# A nanobody against a Paenibacillus WYL domain protein

The target is a WYL domain-containing protein from Paenibacillus: MQFEMYQHHHVSRYLDRILMSILNESPCRIHYSKNSQDTSYEVQFFKISARFGQWYATGIELSTNKYRVFRCDRITSVVEEDAQSRSHKLHHL

The binder starts as this nanobody: QVQLVESGGGLVQSGDSLRLSCTASGRIVFLPIMGWYRQAPGKRRELVADITYGGTKKYADSVKGRFTISRDNTKDTVYLQMNSLKPEDTAVYYCNAVSLEEELLYWGKGTQVTVSS

The two are predicted to dock like this:
Amino acid sequence: MQFEMYQHHHVSRYLDRILMSILNESPCRIHYSKNSQDTSYEVQFFKISARFGQWYATGIELSTNKYRVFRCDRITSVVEEDAQSRSHKLHHL
Amino acid sequence: QVQLVESGGGLVQSGDSLRLSCTASGRIVFLPIMGWYRQAPGKRRELVADITYGGTKKYADSVKGRFTISRDNTKDTVYLQMNSLKPEDTAVYYCNAVSLEEELLYWGKGTQVTVSS
Repeated sequence: MQFEMYQHHHVSRYLDRILMSILNESPCRIHYSKNSQDTSYEVQFFKISARFGQWYATGIELSTNKYRVFRCDRITSVVEEDAQSRSHKLHHL
Repeated sequence: QVQLVESGGGLVQSGDSLRLSCTASGRIVFLPIMGWYRQAPGKRRELVADITYGGTKKYADSVKGRFTISRDNTKDTVYLQMNSLKPEDTAVYYCNAVSLEEELLYWGKGTQVTVSS
């Protein structure tokens, strides 16, 4: 896969970590900042997409089994975790 | 909570057409993206088409020229017109909707489409 887009260094920092977590099928713990609130999620990501001039990462939140879509510029930290049995059984994509 | 209800699936012959529809109901939220995915047995769920609230459409290469997506924003309903169906289009078709405000992605229960040769 080739990168054909111009990317600002700071905005795209976590895209590589999220992409690696997708390839490794390992969950991430992320911190997400929205409306001056910081929320922690444990997510098994499976997709990165660009829409509306923004990057988004889509995954399954492991504590709730909900599908979530995160705007990547709101992610303030990404820590890849142990890939064992925390992922959803079906790996929907 | 939003619920997505699909309809329009069935058994058809190669070359036939089908029209799928999916209506979002329940808690009223803005759904900037609605669309369709499909999953054949033993395969991963794949995007078929999606459409933004403003009407911008995206299609998988395998369906371009045969499938048309549209939406009625007054009814929170998305449609998939499937023409020139092939046996390889056989799958469960899932409605999908995205709420960016909630950071949630919703799925329907799926509707079976079977295309016989």

The site lies mostly on the target's strands, where Y32, Y56, Y67 and V69 sit among the basic side chains K34, K47, R51, K66 and R68. The target adds F52 from a loop and R74 from a helix. The nanobody meets this surface with its three CDR loops and some framework. Numbering runs sequentially along each chain, with no antibody scheme.

All structures and binding changes here are computational predictions, not observations. Each variant is built on and compared with the template, meaning the best design so far.

## CDR3 and the target's strands

We begin with V to F at position 98, S to E at 99 and L to M at 100. V98 rests on target V69, S99 grazes it, and L100 lies against target F52, Y56 and V69. When these mutations are introduced, the predicted complex is much weaker.

F98 still meets target V69, but E99 finds no stable partner and M100 only brushes target K34. Binder E103 also loses its packing on target V69, so the loop probably sits less snugly. The starting design remains the template.

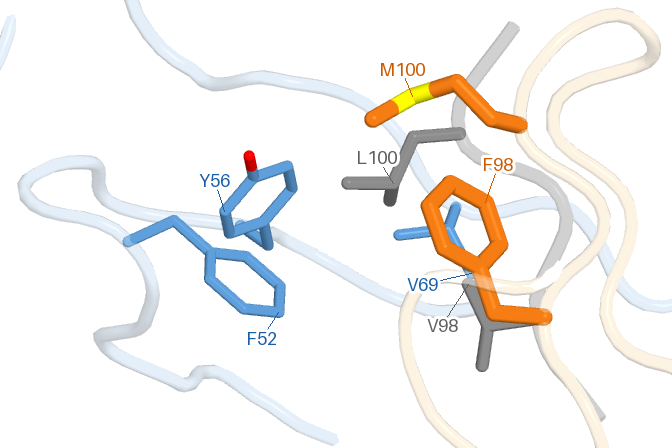
L to M at 100 and V to F at 98, with old side chains gray, new ones orange, and target F52, Y56 and V69 blue. Each close-up shows one of several predicted models, with close polar atoms joined by dashes; a bond that most other predictions lack is treated as absent in the text.

Next come I to N at position 33 and E to L at 103. In CDR1, I33 touches target R51 and F52. In CDR3, E103 packs against target Y32, K34 and V69, forms salt bridges with target K34 and R74, and hydrogen-bonds to target V69, backbone to backbone.

The pair probably leaves the binder binding far less tightly, and no reliable pose emerges. Leucine cannot form salt bridges and asparagine offers less nonpolar surface, so either could be responsible.

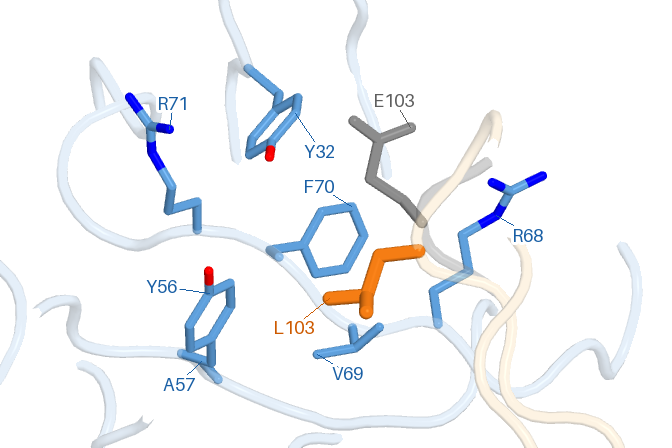
E to L at 103, overlaid on the template's pose near target Y32, Y56 and V69.

## The CDR loops around target R51 and F52

D to N at position 50 comes with L to R at 100. D50, in CDR2, forms a salt bridge with target R51, while L100 covers the patch around target F52. These mutations leave the predicted hold on the target far looser, with no dependable placement. One removes a negative charge and the other adds a positive one, a combination that may suit this basic surface poorly.

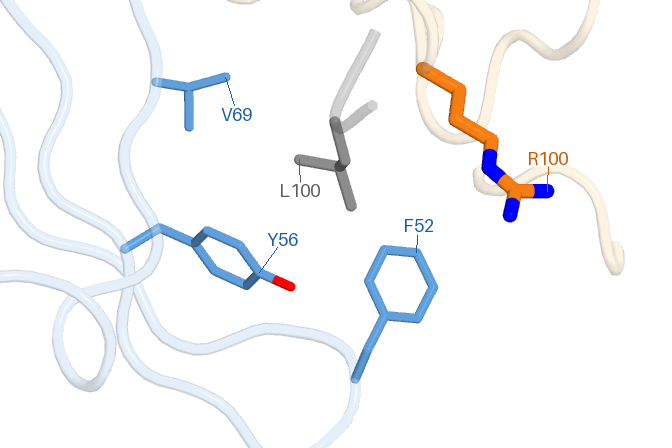
L to R at 100, overlaid on the template's pose beside target F52, Y56 and V69.

Consider P to A at position 32, I to L at 33 and E to Y at 103. P32 and I33 both lean on target F52, and E103 pairs with target K34 and R74. Predicted binding worsens greatly, and the pose is uncertain. Tyrosine can hydrogen-bond but lacks glutamate's charge, a plausible cost that cannot be separated from the CDR1 changes.

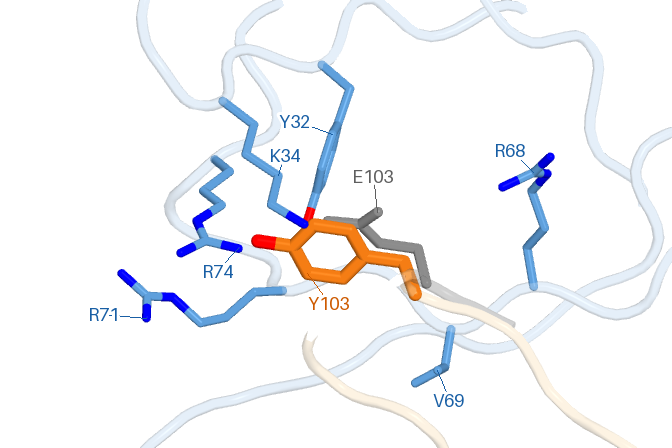
E to Y at 103, overlaid on the template's pose among target Y32, K34 and R74.

## The charged contacts and their neighbors

Another variant combines D to N at position 50 with E to W at 103, replacing the partners of target R51, K34 and R74. Its predicted affinity is far lower than the template's, and it has no convincing pose. Asparagine keeps aspartate's shape without the charge, while tryptophan is bulky and neutral. Losing the salt bridges is a likely explanation.

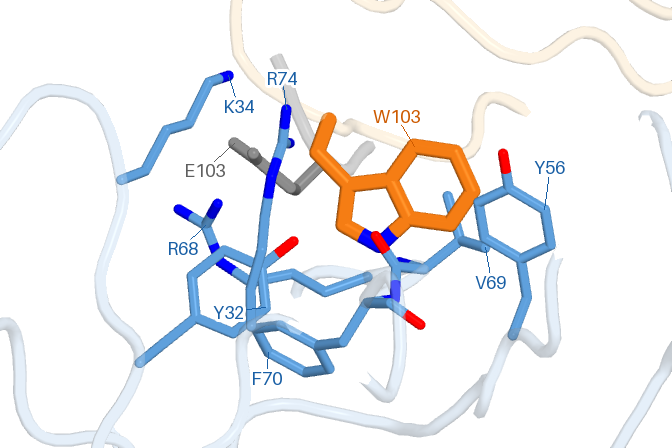
E to W at 103, overlaid on the template's pose near target Y32, K34 and R74.

Now take K to G at position 58, E to Q at 102 and L to Q at 104. K58, in CDR2, sits near the similarly charged target R51. E102 skims target R68, and L104 lies along target K66 and R68.

The trio is expected to lower affinity sharply, with no trustworthy pose. Any relief from repulsion may be outweighed by a floppier CDR2 or by poorer packing on the hydrocarbon stems of those basic side chains.

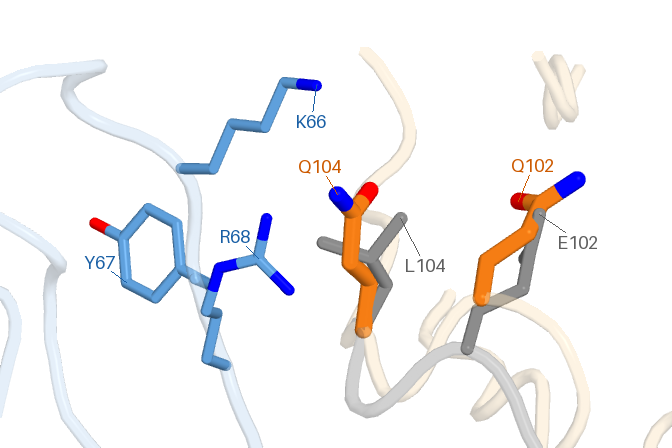
L to Q at 104 and E to Q at 102, overlaid on the template's pose by target K66, Y67 and R68.

D to Y at position 50 and E to D at 102 alter the salt bridge to target R51 and a glancing contact with target R68. With both introduced, the modelled complex is much weaker and its geometry unresolved. Position 102 keeps its charge, so suspicion falls more on the large, neutral tyrosine.

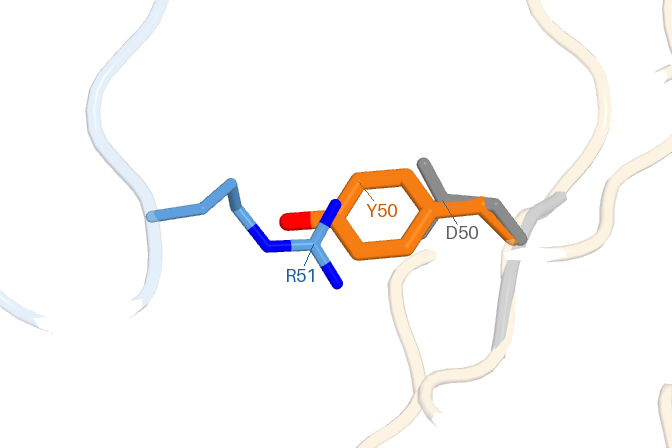
D to Y at 50, overlaid on the template's pose next to target R51.

## CDR1 and CDR3 on the aromatic patch

P to G at position 32 and I to L at 33 change the CDR1 residues on target F52, while S to P at 99 changes one that skims target V69. The variant is predicted to bind far less tightly and settles into no clear pose. Glycine frees a backbone and proline restricts it, so both loops may change shape.

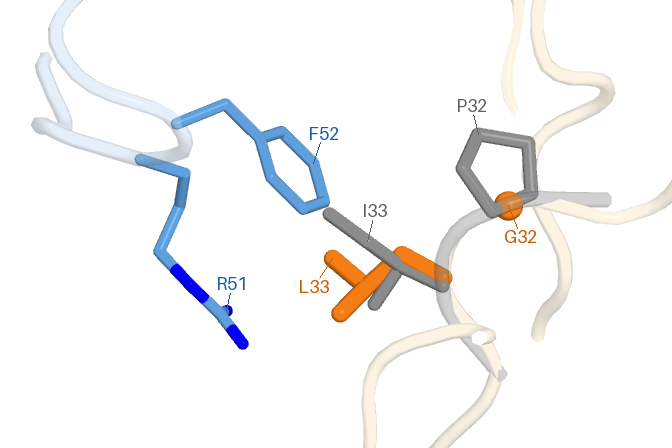
I to L at 33 and P to G at 32, overlaid on the template's pose by target R51 and F52.

L to W at position 100 and E to Y at 103 replace the leucine on target F52 and Y56 and the glutamate between target K34 and R74. They leave the computed hold far looser, without a credible pose. The large rings may crowd the site, and neither can form a salt bridge.

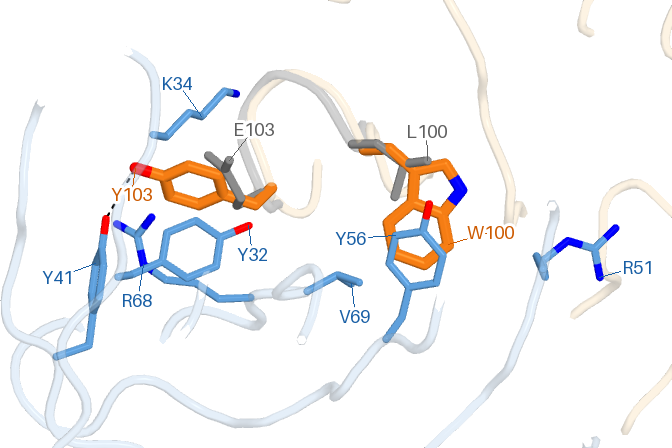
E to Y at 103 and L to W at 100, with target Y32, K34, Y56 and V69.

Consider L to K at position 100 with L to M at 105. L100 covers target F52, Y56 and V69, while L105 packs on target Y67 and hydrogen-bonds to its backbone. Predicted binding improves, and this variant becomes the template.

M105 keeps the contacts with target Y67 and also reaches target T58. K100 has no lasting partner, and binder I33, E101 and E103 lose contacts with target R51, K34 and V69, respectively. The longer, flexible methionine is the likelier source of the gain, though it is not tested alone.

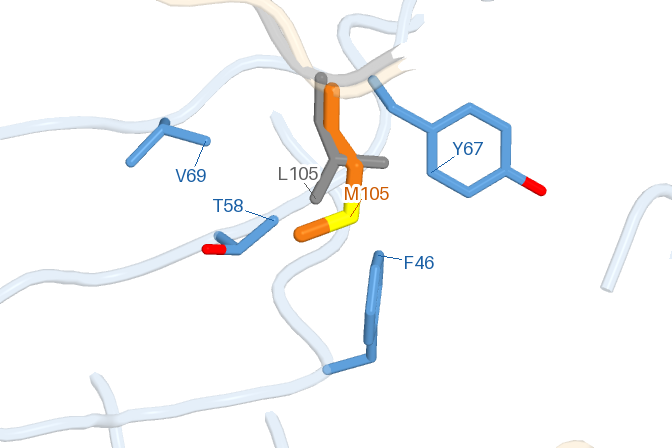
L to M at 105, with target F46, T58, Y67 and V69.

## CDR2 and the edges of the site

T to I at position 56 and V to I at 98 enlarge a CDR2 residue that grazes target R51 and a CDR3 residue resting on target V69. Predicted affinity is similar to the template's, so neither is carried forward. Both isoleucines keep the old contacts, and binder I33 regains target R51. These positions seem to have room for a slightly larger branched side chain.

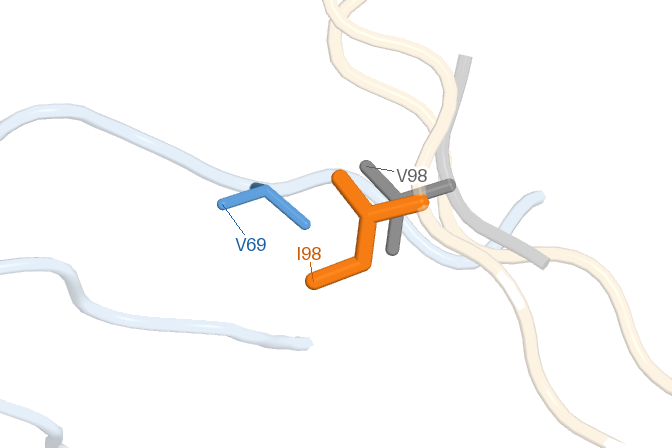
V to I at 98, beside target V69.

D to Y at position 50 returns, now with T to S at 56. D50 pairs with target R51, which T56 only brushes. The combination is expected to lower affinity steeply, and the pose is unreliable. Tyrosine at 50 has now fared poorly alongside different mild mutations, which points toward a need for the aspartate.

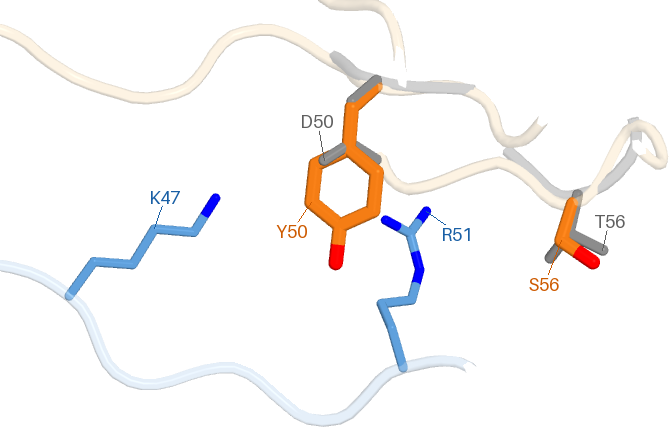
D to Y at 50 and T to S at 56, overlaid on the template's pose near target K47 and R51.

## Positions 103 and 104, with CDR1 and CDR2

Next are I to L at position 33, E to A at 103 and L to V at 104. I33 touches target F52, and L104 lines target K66 and R68. In this template, E103 has a hydrogen bond to target Y32 as well as its salt bridges.

With these mutations, the predicted complex is much weaker and has no well-defined pose. Alanine cannot make those side-chain bonds, and valine may fall short of leucine's packing.

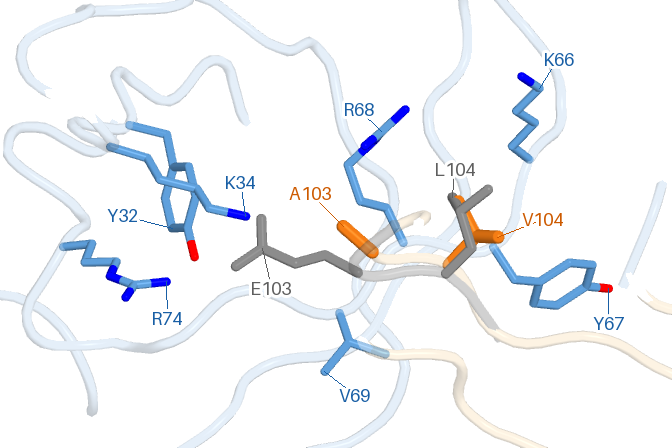
E to A at 103 and L to V at 104, overlaid on the template's pose near target K34, K66, R68 and R74.

I to V at position 33, T to S at 52 and E to D at 103 each remove one carbon. I33 and T52 rest on target F52, and E103 reaches target Y32, K34 and R74. The variant probably binds far less tightly, and the model cannot place it with confidence. The charge is unchanged, which suggests that reach or close packing matters too.

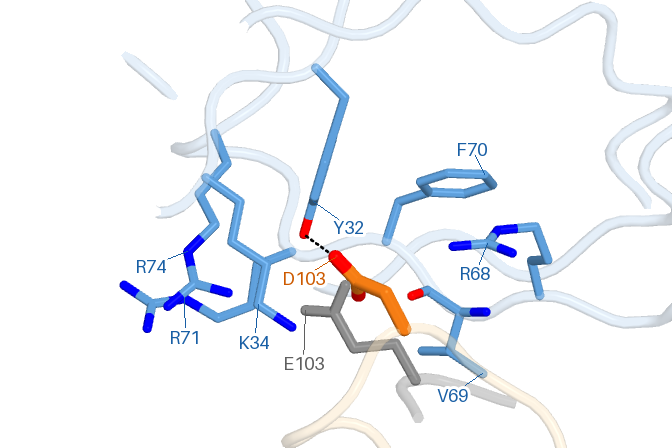
E to D at 103, with target Y32, K34 and R74.

P to R at position 32, K to Y at 58 and E to S at 103 affect the contact with target F52, the like charge near target R51 and the salt bridges to target K34 and R74. They leave the predicted hold far looser and the pose in doubt. Serine is short and neutral, so the missing bridges are again a plausible cause.

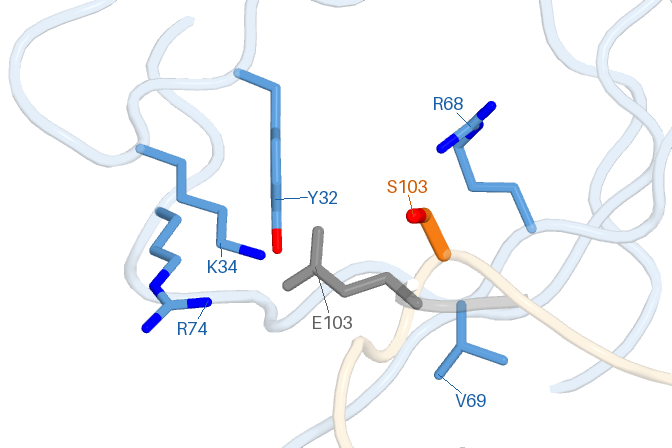
E to S at 103, overlaid on the template's pose among target Y32, K34 and R74.

Consider K to Y at position 58, near target R51, with L to M at 104, which lies on target K66 and R68. Computed binding worsens greatly, and no secure pose is found. The old contacts do not readily explain this, since one mutation removes an apparent repulsion and the other stays hydrophobic.

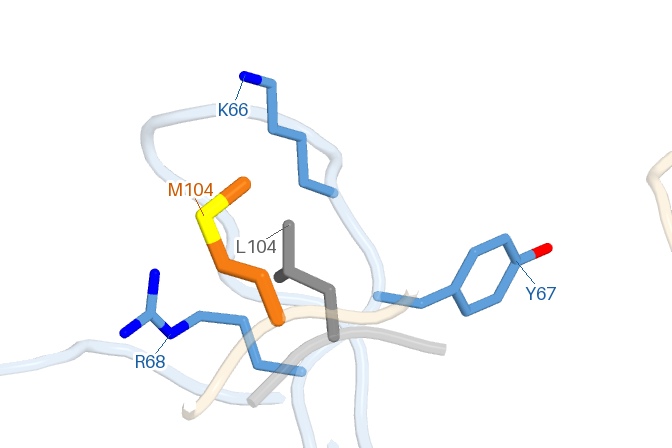
L to M at 104, with target K66, Y67 and R68.

T to I at position 52 and E to R at 103 replace a neighbor of target F52 and the partner of target K34 and R74. Predicted affinity is far below the template's, with no believable pose. Arginine would put a positive charge beside two others, making repulsion a likely contributor.

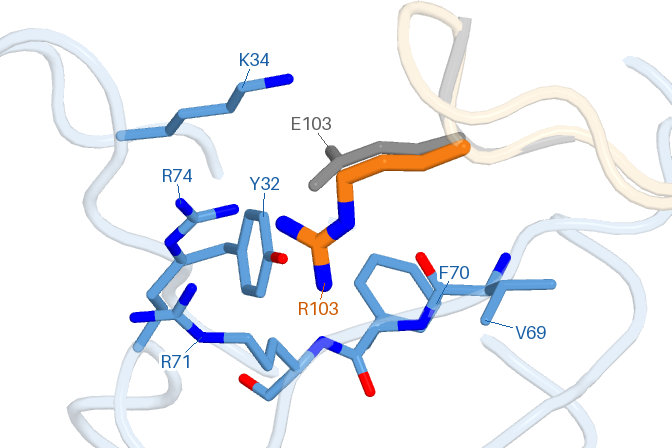
E to R at 103, with target Y32, K34 and R74.

## Around target F52 and V69

Here P to N at position 32 joins V to I at 98 and K to L at 100. P32 rests on target F52 and V98 on target V69, while K100 has no consistent partner. These mutations are expected to raise affinity, and all are carried forward.

N32 still meets target F52, and I98 only grazes target V69. The restored L100 packs against target F52 and Y56, and binder E101 recovers its backbone hydrogen bond to target K34. Covering the aromatic patch again is a reasonable explanation, although the mutations are not separated.

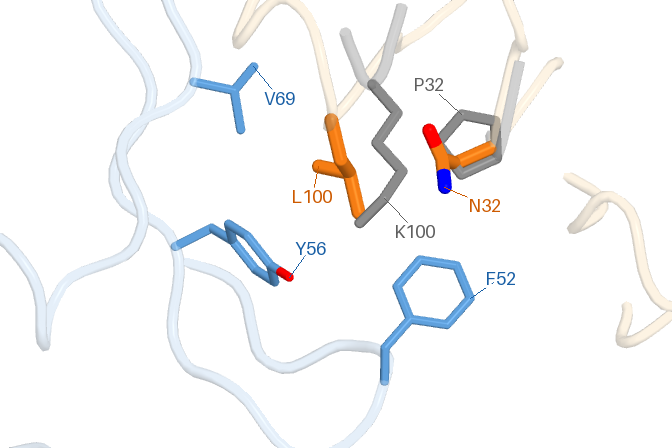
K to L at 100 and P to N at 32, with target F52, Y56 and V69.

## What this target wants

That variant is the best design overall: QVQLVESGGGLVQSGDSLRLSCTASGRIVFLNIMGWYRQAPGKRRELVADITYGGTKKYADSVKGRFTISRDNTKDTVYLQMNSLKPEDTAVYYCNAISLEEELMYWGKGTQVTVSS

It differs from the start by P to N at position 32, V to I at 98 and L to M at 105. Its predicted binding is far better, and its interface is modelled with confidence.

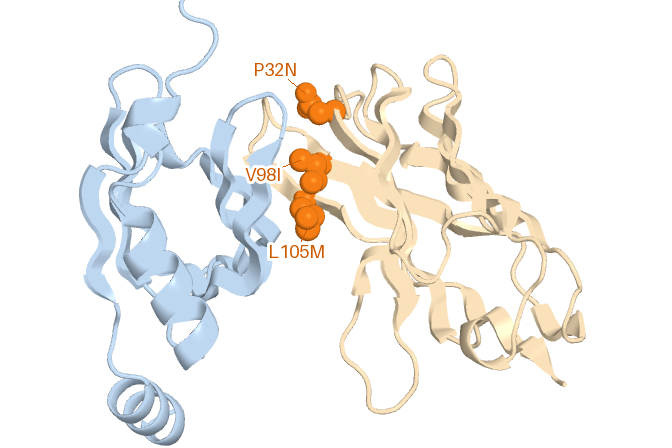
The whole final complex, with the target pale blue, the binder pale orange and side chains that differ from the start as orange spheres.

The predictions favor acidic side chains facing the target's basic ones: aspartate at binder position 50 for target R51, and glutamate at 103 for target Y32, K34 and R74. Every variant that replaces either is predicted to bind far worse, though each also carries other mutations.

They also favor medium-sized side chains for packing. Binder I33, T52 and L100 surround target F52, L104 lies along target K66 and R68, and M105 covers target T58 and Y67. Backbone hydrogen bonds from binder positions 101, 103 and 105 fasten CDR3 to the target's strands. In the framework, binder Y37 hydrogen-bonds to target K47 and binder W107 rests on target Y67, though neither is varied.

There is some latitude in the binder, with proline or asparagine at 32, threonine or isoleucine at 56, and valine or isoleucine at 98. Position 100 tolerates lysine alongside M105, but the best design uses leucine. The predictions argue against neutralizing, shortening or reversing the key acids, putting large rings into CDR3, or assuming that a like charge such as binder K58 can safely be removed.